Side-chain chemistry at a nanobody interface with lumazine synthase

The binder covers a loop-rich surface of 6,7-dimethyl-8-ribityllumazine synthase from Pediococcus pentosaceus, where an N-terminal loop and the start of a strand lie beside the C-terminal helix. Charged side chains are interspersed here with nonpolar ones and accessible backbone. All structures and outcomes below are model predictions, untested by experiment.

Target sequence: MTEYLGTFNGSKLKIAIIVARFNDLVTKRLLDGAFQTLAQNGVSKEDIDIYWVPGAFEIPRVAQKISQKGNVDGIITLGAVVRGETSHYESVCSGVTSGIAQIALEGKVPVMFGVLMTENMEQALNRAGGKAGNKGSECATGLLEMIDIEQTIDRE

Starting nanobody (VHH) sequence: QVQLVESGGGLVQAGGSLKVSCAASGRTDSIRVTAWFRQAPGKEREFVSGIDARGYTKYADSVKGRFTISRDNTKNTVSLQMDSLKPEDTAVYYCAAKFTFRGKISNQSRYQYWGQGTQVTVSS

In silico complex, binder last:
Amino acid sequence: MTEYLGTFNGSKLKIAIIVARFNDLVTKRLLDGAFQTLAQNGVSKEDIDIYWVPGAFEIPRVAQKISQKGNVDGIITLGAVVRGETSHYESVCSGVTSGIAQIALEGKVPVMFGVLMTENMEQALNRAGGKAGNKGSECATGLLEMIDIEQTIDRE
Amino acid sequence: QVQLVESGGGLVQAGGSLKVSCAASGRTDSIRVTAWFRQAPGKEREFVSGIDARGYTKYADSVKGRFTISRDNTKNTVSLQMDSLKPEDTAVYYCAAKFTFRGKISNQSRYQYWGQGTQVTVSS
């Protein structure tokens, strides 16, 4: 039995963060959490690129371009979609989820899904540094682990 | 942009030693992996050895124990010490570099920057 467990070593890694401007009260907090976690694990500021997009629906397009260019070791996607009075919420959530999942599977780098999809703003804030933690921080930790396990696979 | 220049090739007797060097210039702080590939006449180019920015090294099975790759960050140079040389090691040796850790070090299609090559000839 061989068991592989990724570590969180961020040194020399090049990371792209795509963050949606819509609901920036939430997404700025997600970004702060991701950034602090990357820094705590040794990722240099010079090796982090932040791409602001208008809303969550635009995230997959930018993630695809970054992934195809092949100049980063991993991608974090950050957004917040809060349900309104129409069915717009379901359409946006479906498109974002499907787009990011496809890019993560077909692309050349791991892509972390940090797009909150909640019934109200309170739920979103609770997951952006409130009582339910910070999804941005979770994505940063998860990305480092994924990069490391994938490097282990590539070395074998 | 990065430029890579190989040096140190030559003619050597079987069992001898030779050191080839790859000097990098330009955006050298962006390099994450440097590797050596070689191509013998009539054969496809093949992986020899590579080193990444964290110090991980990899060798082709045919050169393990005989070749040693090293990096000098102050001179921006990656060197390949080749001991116990065999006629089968005769080839043009190419230096290549890439800017991410992604992909196998041995996968030549992942490298964006290539040197001109240096000839190594091992006589019987």

Numbering is sequential along each chain and follows no antibody scheme. Every edit is made in the binder, and each variant is compared with the running best, initially the starting design.

1. S30M edits CDR1, where Ser30 makes a backbone hydrogen bond with target Lys14. Against the target, the variant is predicted to perform worse than the running best. Met30 rests against Lys14 without that bond, binder Phe99 loses its own bond to Lys14, and binder Arg32 switches its salt bridge from target Asp47 to Asp73. The longer side chain probably disturbs the local alignment.

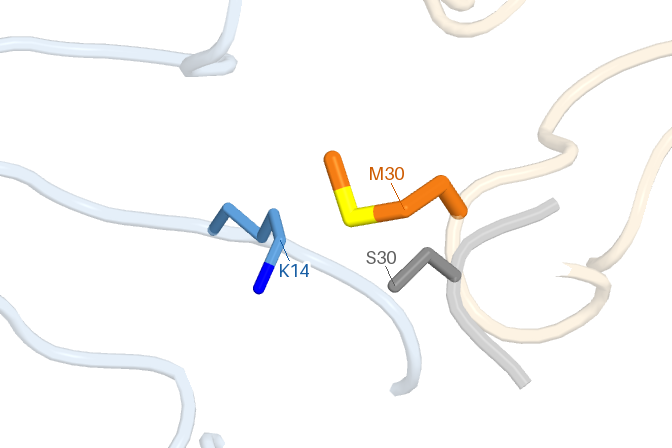
S30M beside target Lys14, with the old side chain gray, the new one orange and target residues blue. The close-ups each come from a single predicted structure, whose polar contacts are dashed; the text counts only contacts that most of the models share.

2. F99P edits CDR3, where Phe99 also forms a backbone hydrogen bond with target Lys14. In this variant, the modelled interaction is weakened. Pro99 only grazes target Gly70, the binder shifts, and its Ser30 and Arg32 lose their original polar contacts. Proline lacks an amide hydrogen and restricts the backbone, either of which could undo the pairing.

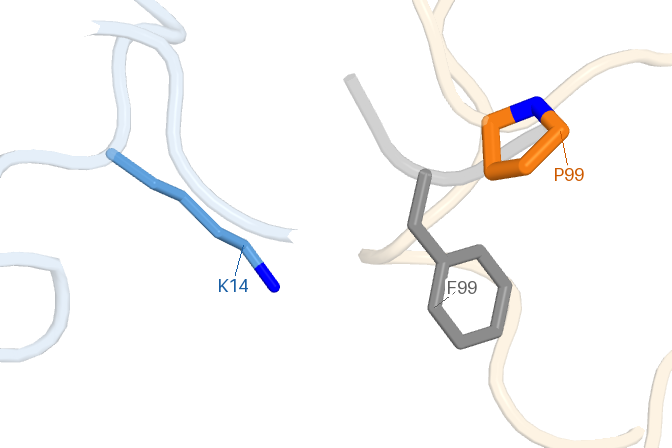
F99P with target Lys14.

3. R32Q replaces CDR1 Arg32, which hydrogen-bonds to the backbone of target Lys12 and forms a salt bridge with Asp47, while lying near the like-charged Lys14. With R32Q in place, predicted binding falls sharply. The binder cannot be placed reliably, so no new contacts can be described. Arginine's reach and charge plausibly outweigh any repulsion from the lysine.

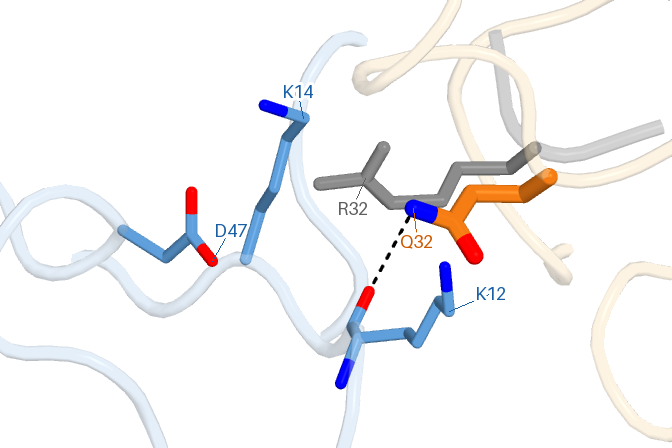
R32Q with target Lys12, Lys14 and Asp47.

4. R54L replaces CDR2 Arg54, which hydrogen-bonds to the backbone of target Asn9 and Ser11 and lies against Leu13. Relative to the running best, R54L weakens the predicted association. Leu54 merely brushes Ser11. A leucine side chain cannot donate hydrogen bonds to the loop's carbonyls, and new bonds elsewhere apparently fail to compensate.

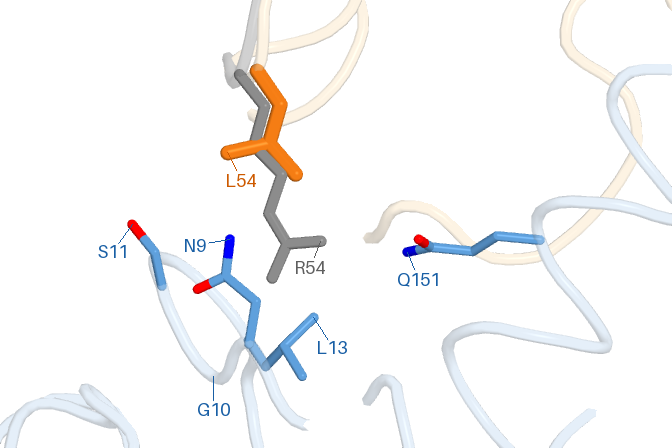
R54L with target Asn9, Ser11, Leu13 and Gln151.

5. A53Y enlarges CDR2 Ala53, whose methyl group sits against target Lys12. The variant is predicted to perform far worse than the running best. No dependable arrangement of the complex emerges. The likeliest explanation is that a tyrosine ring finds too little room where alanine fits.

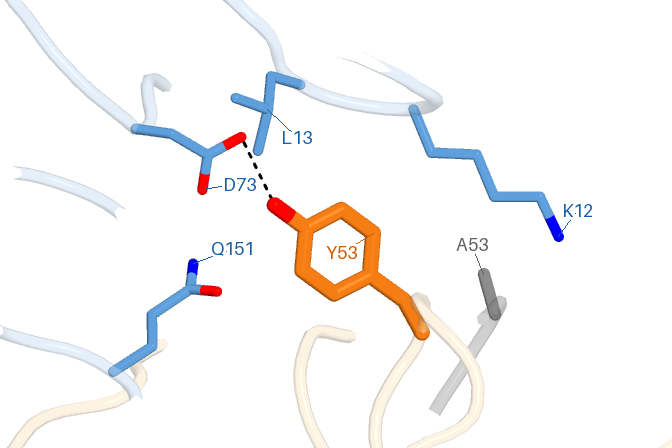
A53Y with target Lys12, Leu13, Asp73 and Gln151.

6. R102Y replaces CDR3 Arg102, which contacts target Asp73 and Val109, hydrogen-bonds to the Lys108 backbone and forms a salt bridge with Glu150. In this variant, the computed interaction is strengthened, and R102Y is carried forward. Tyr102 keeps the hydrogen bond and lies against Lys108 and Val109, while binder Gln112 gains a bond to target Asn71. A ring may suit the valine and the lysine's hydrocarbon stem well enough to outweigh the lost salt bridge.

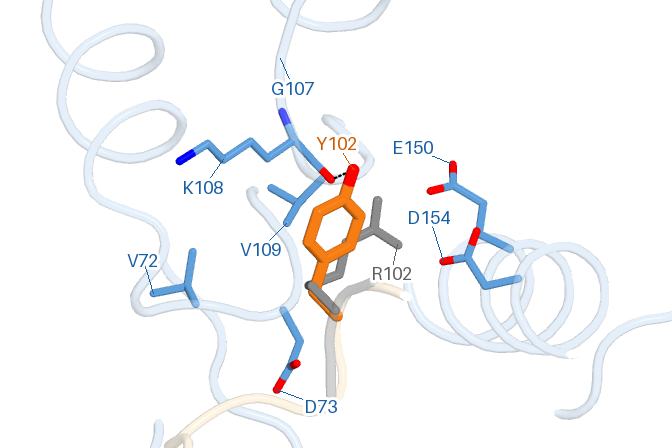
R102Y with target Asp73, Lys108, Val109 and Glu150.

7. R54T substitutes threonine for binder Arg54, still bonded to the backbone of target Asn9 and Ser11. With R54T in place, predicted binding falls. Thr54 hydrogen-bonds to target Arg155 instead. Since leucine also gives up the loop bonds, the position appears to need both length and hydrogen-bond donors.

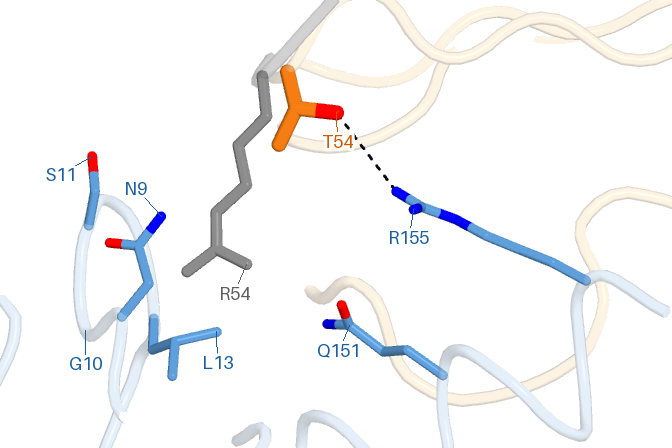
R54T with target Asn9, Ser11 and Arg155.

8. D52N neutralizes CDR2 Asp52, which forms a salt bridge with Arg155 on the target's C-terminal helix. Relative to the running best, D52N weakens the modelled association. Asn52 retains only a faint contact with Arg155. Because the two side chains are nearly the same shape, the loss most likely reflects the missing negative charge.

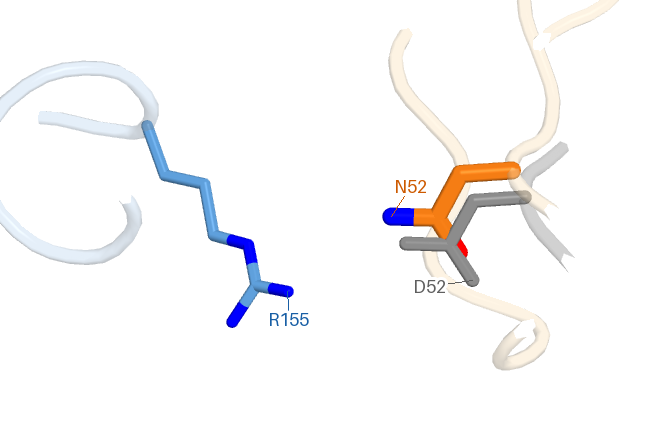
D52N with target Arg155.

9. Y102F removes the hydroxyl from binder Tyr102, which contacts target Lys108 and Val109 and bonds to the Lys108 backbone. The variant is predicted to perform on par with the running best, and tyrosine stays. Phe102 keeps the packing and, in place of the Lys108 bond, makes a backbone hydrogen bond with target Asp73. The ring thus seems to matter more than the hydroxyl.

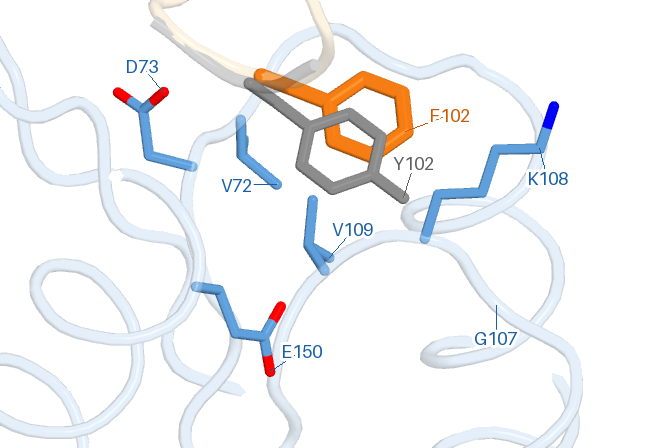
Y102F with target Asp73, Lys108, Val109 and Glu150.

10. K58N alters CDR2 Lys58, which has only a glancing contact with target Arg155. In this variant, the computed interaction is preserved, and the running best is unchanged. Asn58 makes no persistent contact with the target. The position is probably too peripheral for the loss of a positive charge near Arg155 to matter.

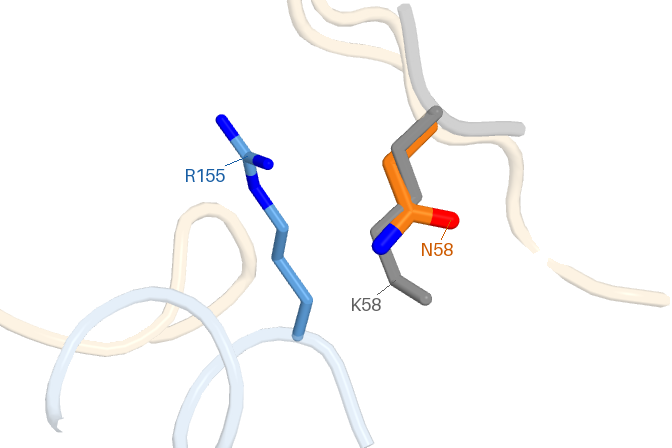
K58N with target Arg155.

11. Y56F removes the hydroxyl from CDR2 Tyr56, which lies against target Arg155. With Y56F in place, predicted binding stays level, and the edit is not adopted. Phe56 makes the same contact. Aromatic rings commonly associate with arginine side chains, and the ring alone appears sufficient here.

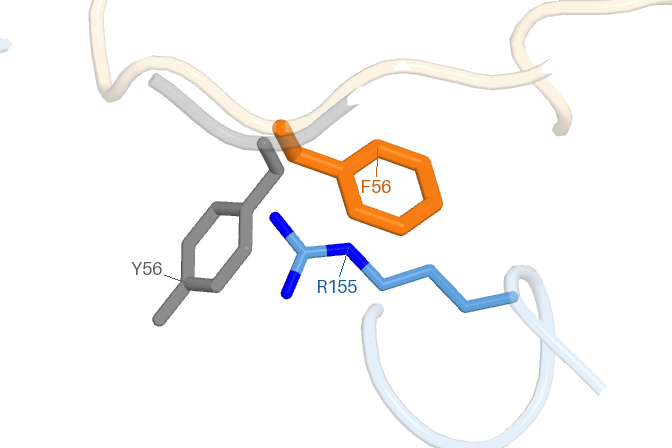
Y56F with target Arg155.

12. F101R replaces CDR3 Phe101, which nestles among target Lys12, Leu13, Asp73 and Gln151 and makes a backbone hydrogen bond with Asp73. Relative to the running best, F101R greatly weakens the predicted association. The model offers no trustworthy placement of the binder. Enclosing a long, charged side chain beside Leu13 and Lys12 is probably costly, despite the nearby aspartate.

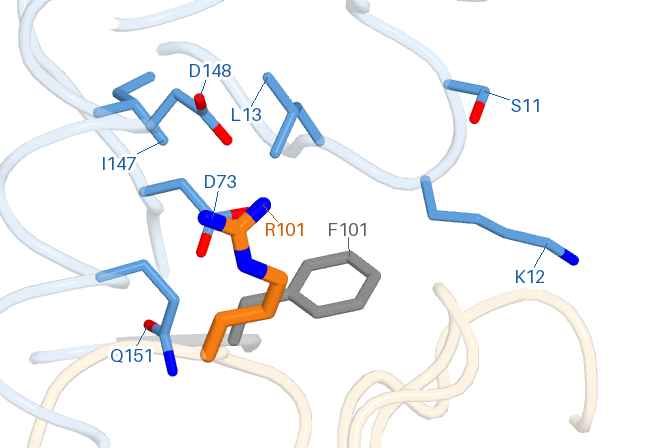
F101R with target Lys12, Leu13, Asp73, Ile147 and Gln151.

13. F99V substitutes valine for binder Phe99, whose contact is the backbone hydrogen bond with target Lys14. The variant is predicted to perform better than the running best, and F99V joins R102Y. Val99 retains the bond and adds packing against target Asn71. Read alongside the proline variant, this suggests that the backbone bond matters and that a compact, branched side chain fits better than a ring.

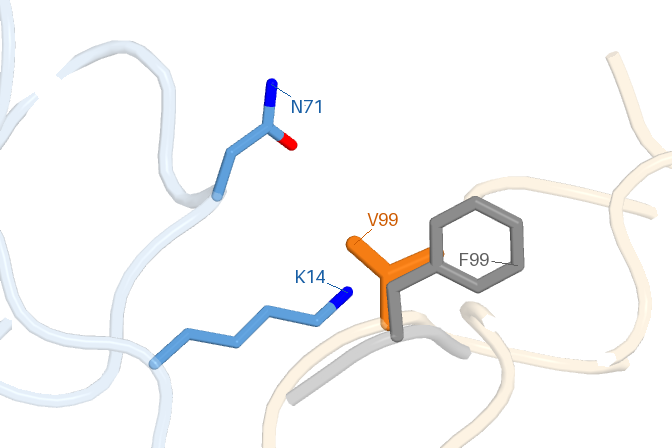
F99V with target Lys14 and Asn71.

14. F101R is now made in the F99V+R102Y background, where binder Phe101 still contacts target Lys12, Leu13, Asp73 and Gln151. In this variant, the modelled interaction is severely weakened. The complex again has no reliable geometry, which suggests that the difficulty with arginine belongs to the site, whether phenylalanine or valine occupies binder position 99.

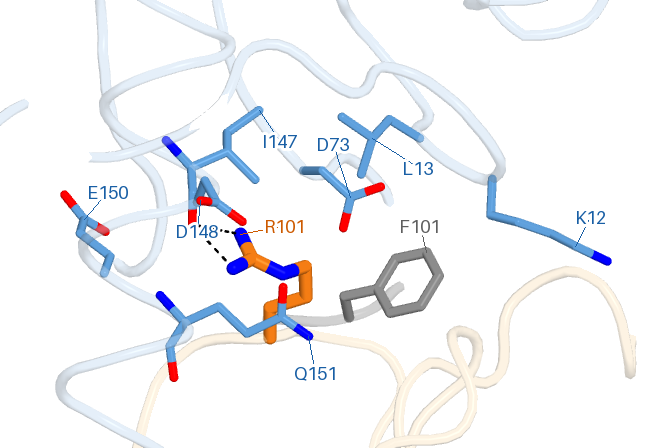
F101R with target Lys12, Leu13, Asp73, Glu150 and Gln151.

15. F101L puts leucine in place of binder Phe101, within the same cluster of target Lys12, Leu13, Asp73 and Gln151. With F101L in place, predicted binding rises markedly, and the edit is carried forward. Leu101 rests against Lys12 and Leu13, keeps the backbone bond with Asp73 and adds another with Gln151. Binder Arg54 gains a hydrogen bond to target Ser11 and binder Thr100 reaches Asp73, although Tyr102 loses contact with target Lys108. A smaller side chain that remains nonpolar probably lets the loop settle closer.

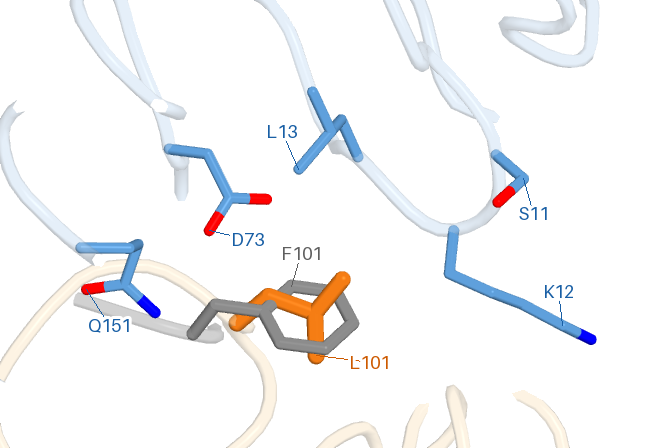
F101L with target Ser11, Lys12, Leu13, Asp73 and Gln151.

16. R32T shortens binder Arg32, which now lies along target Lys12 and Lys14 while keeping its bond to the Lys12 backbone and its salt bridge with Asp47. Relative to the running best, R32T greatly weakens the predicted association. Thr32 hydrogen-bonds to Lys14, but binder Ser30 loses its bond there, and Val99 and Leu101 lose packing against target Asn71 and Lys12, respectively. As with glutamine, a shorter, neutral residue seems unable to replace an arginine that helps seat both CDR1 and CDR3.

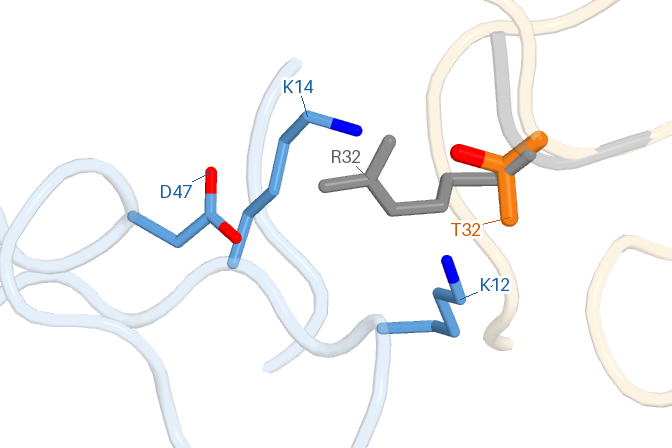
R32T with target Lys12, Lys14 and Asp47.

The overall best design is F99V+F101L+R102Y, with all its edits in CDR3. Its interface is modelled with confidence, and it is predicted to bind far better than the starting design.

Final sequence: QVQLVESGGGLVQAGGSLKVSCAASGRTDSIRVTAWFRQAPGKEREFVSGIDARGYTKYADSVKGRFTISRDNTKNTVSLQMDSLKPEDTAVYYCAAKVTLYGKISNQSRYQYWGQGTQVTVSS

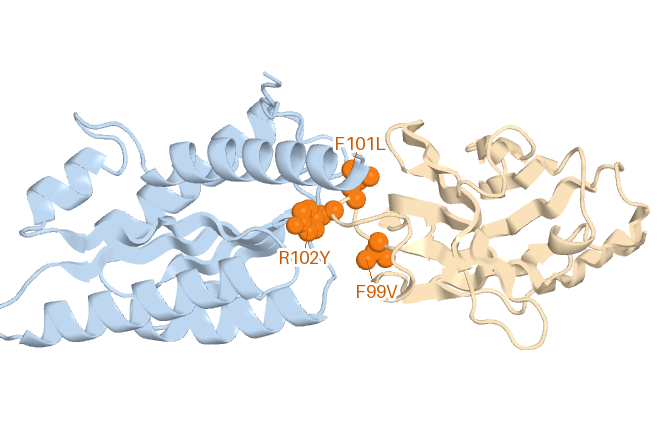
The final complex, with the target pale blue, the binder pale orange and the side chains that differ from the start as orange spheres.

The predictions favor a binder whose CDR3 combines backbone hydrogen bonds with well-fitted, uncharged side chains. Valine suits binder position 99, by target Lys14 and Asn71, and leucine suits position 101, against Lys12 and Leu13. Position 102 favors an aromatic ring by target Val109; in the final design, Tyr102 also contacts Asp73 and Pro110 and hydrogen-bonds to Glu150.

In the other loops, the predictions favor specific polar partners: binder Arg32 for target Asp47 and the Lys12 backbone, Arg54 for the backbone of Asn9 and Ser11, and Asp52 for Arg155. Either tyrosine or phenylalanine serves at binder position 56, and position 58 tolerates asparagine. The changes to avoid, on this computed evidence, are bulk at binder positions 30 and 53, proline at 99, arginine at 101, and neutral replacements for Arg32, Asp52 or Arg54.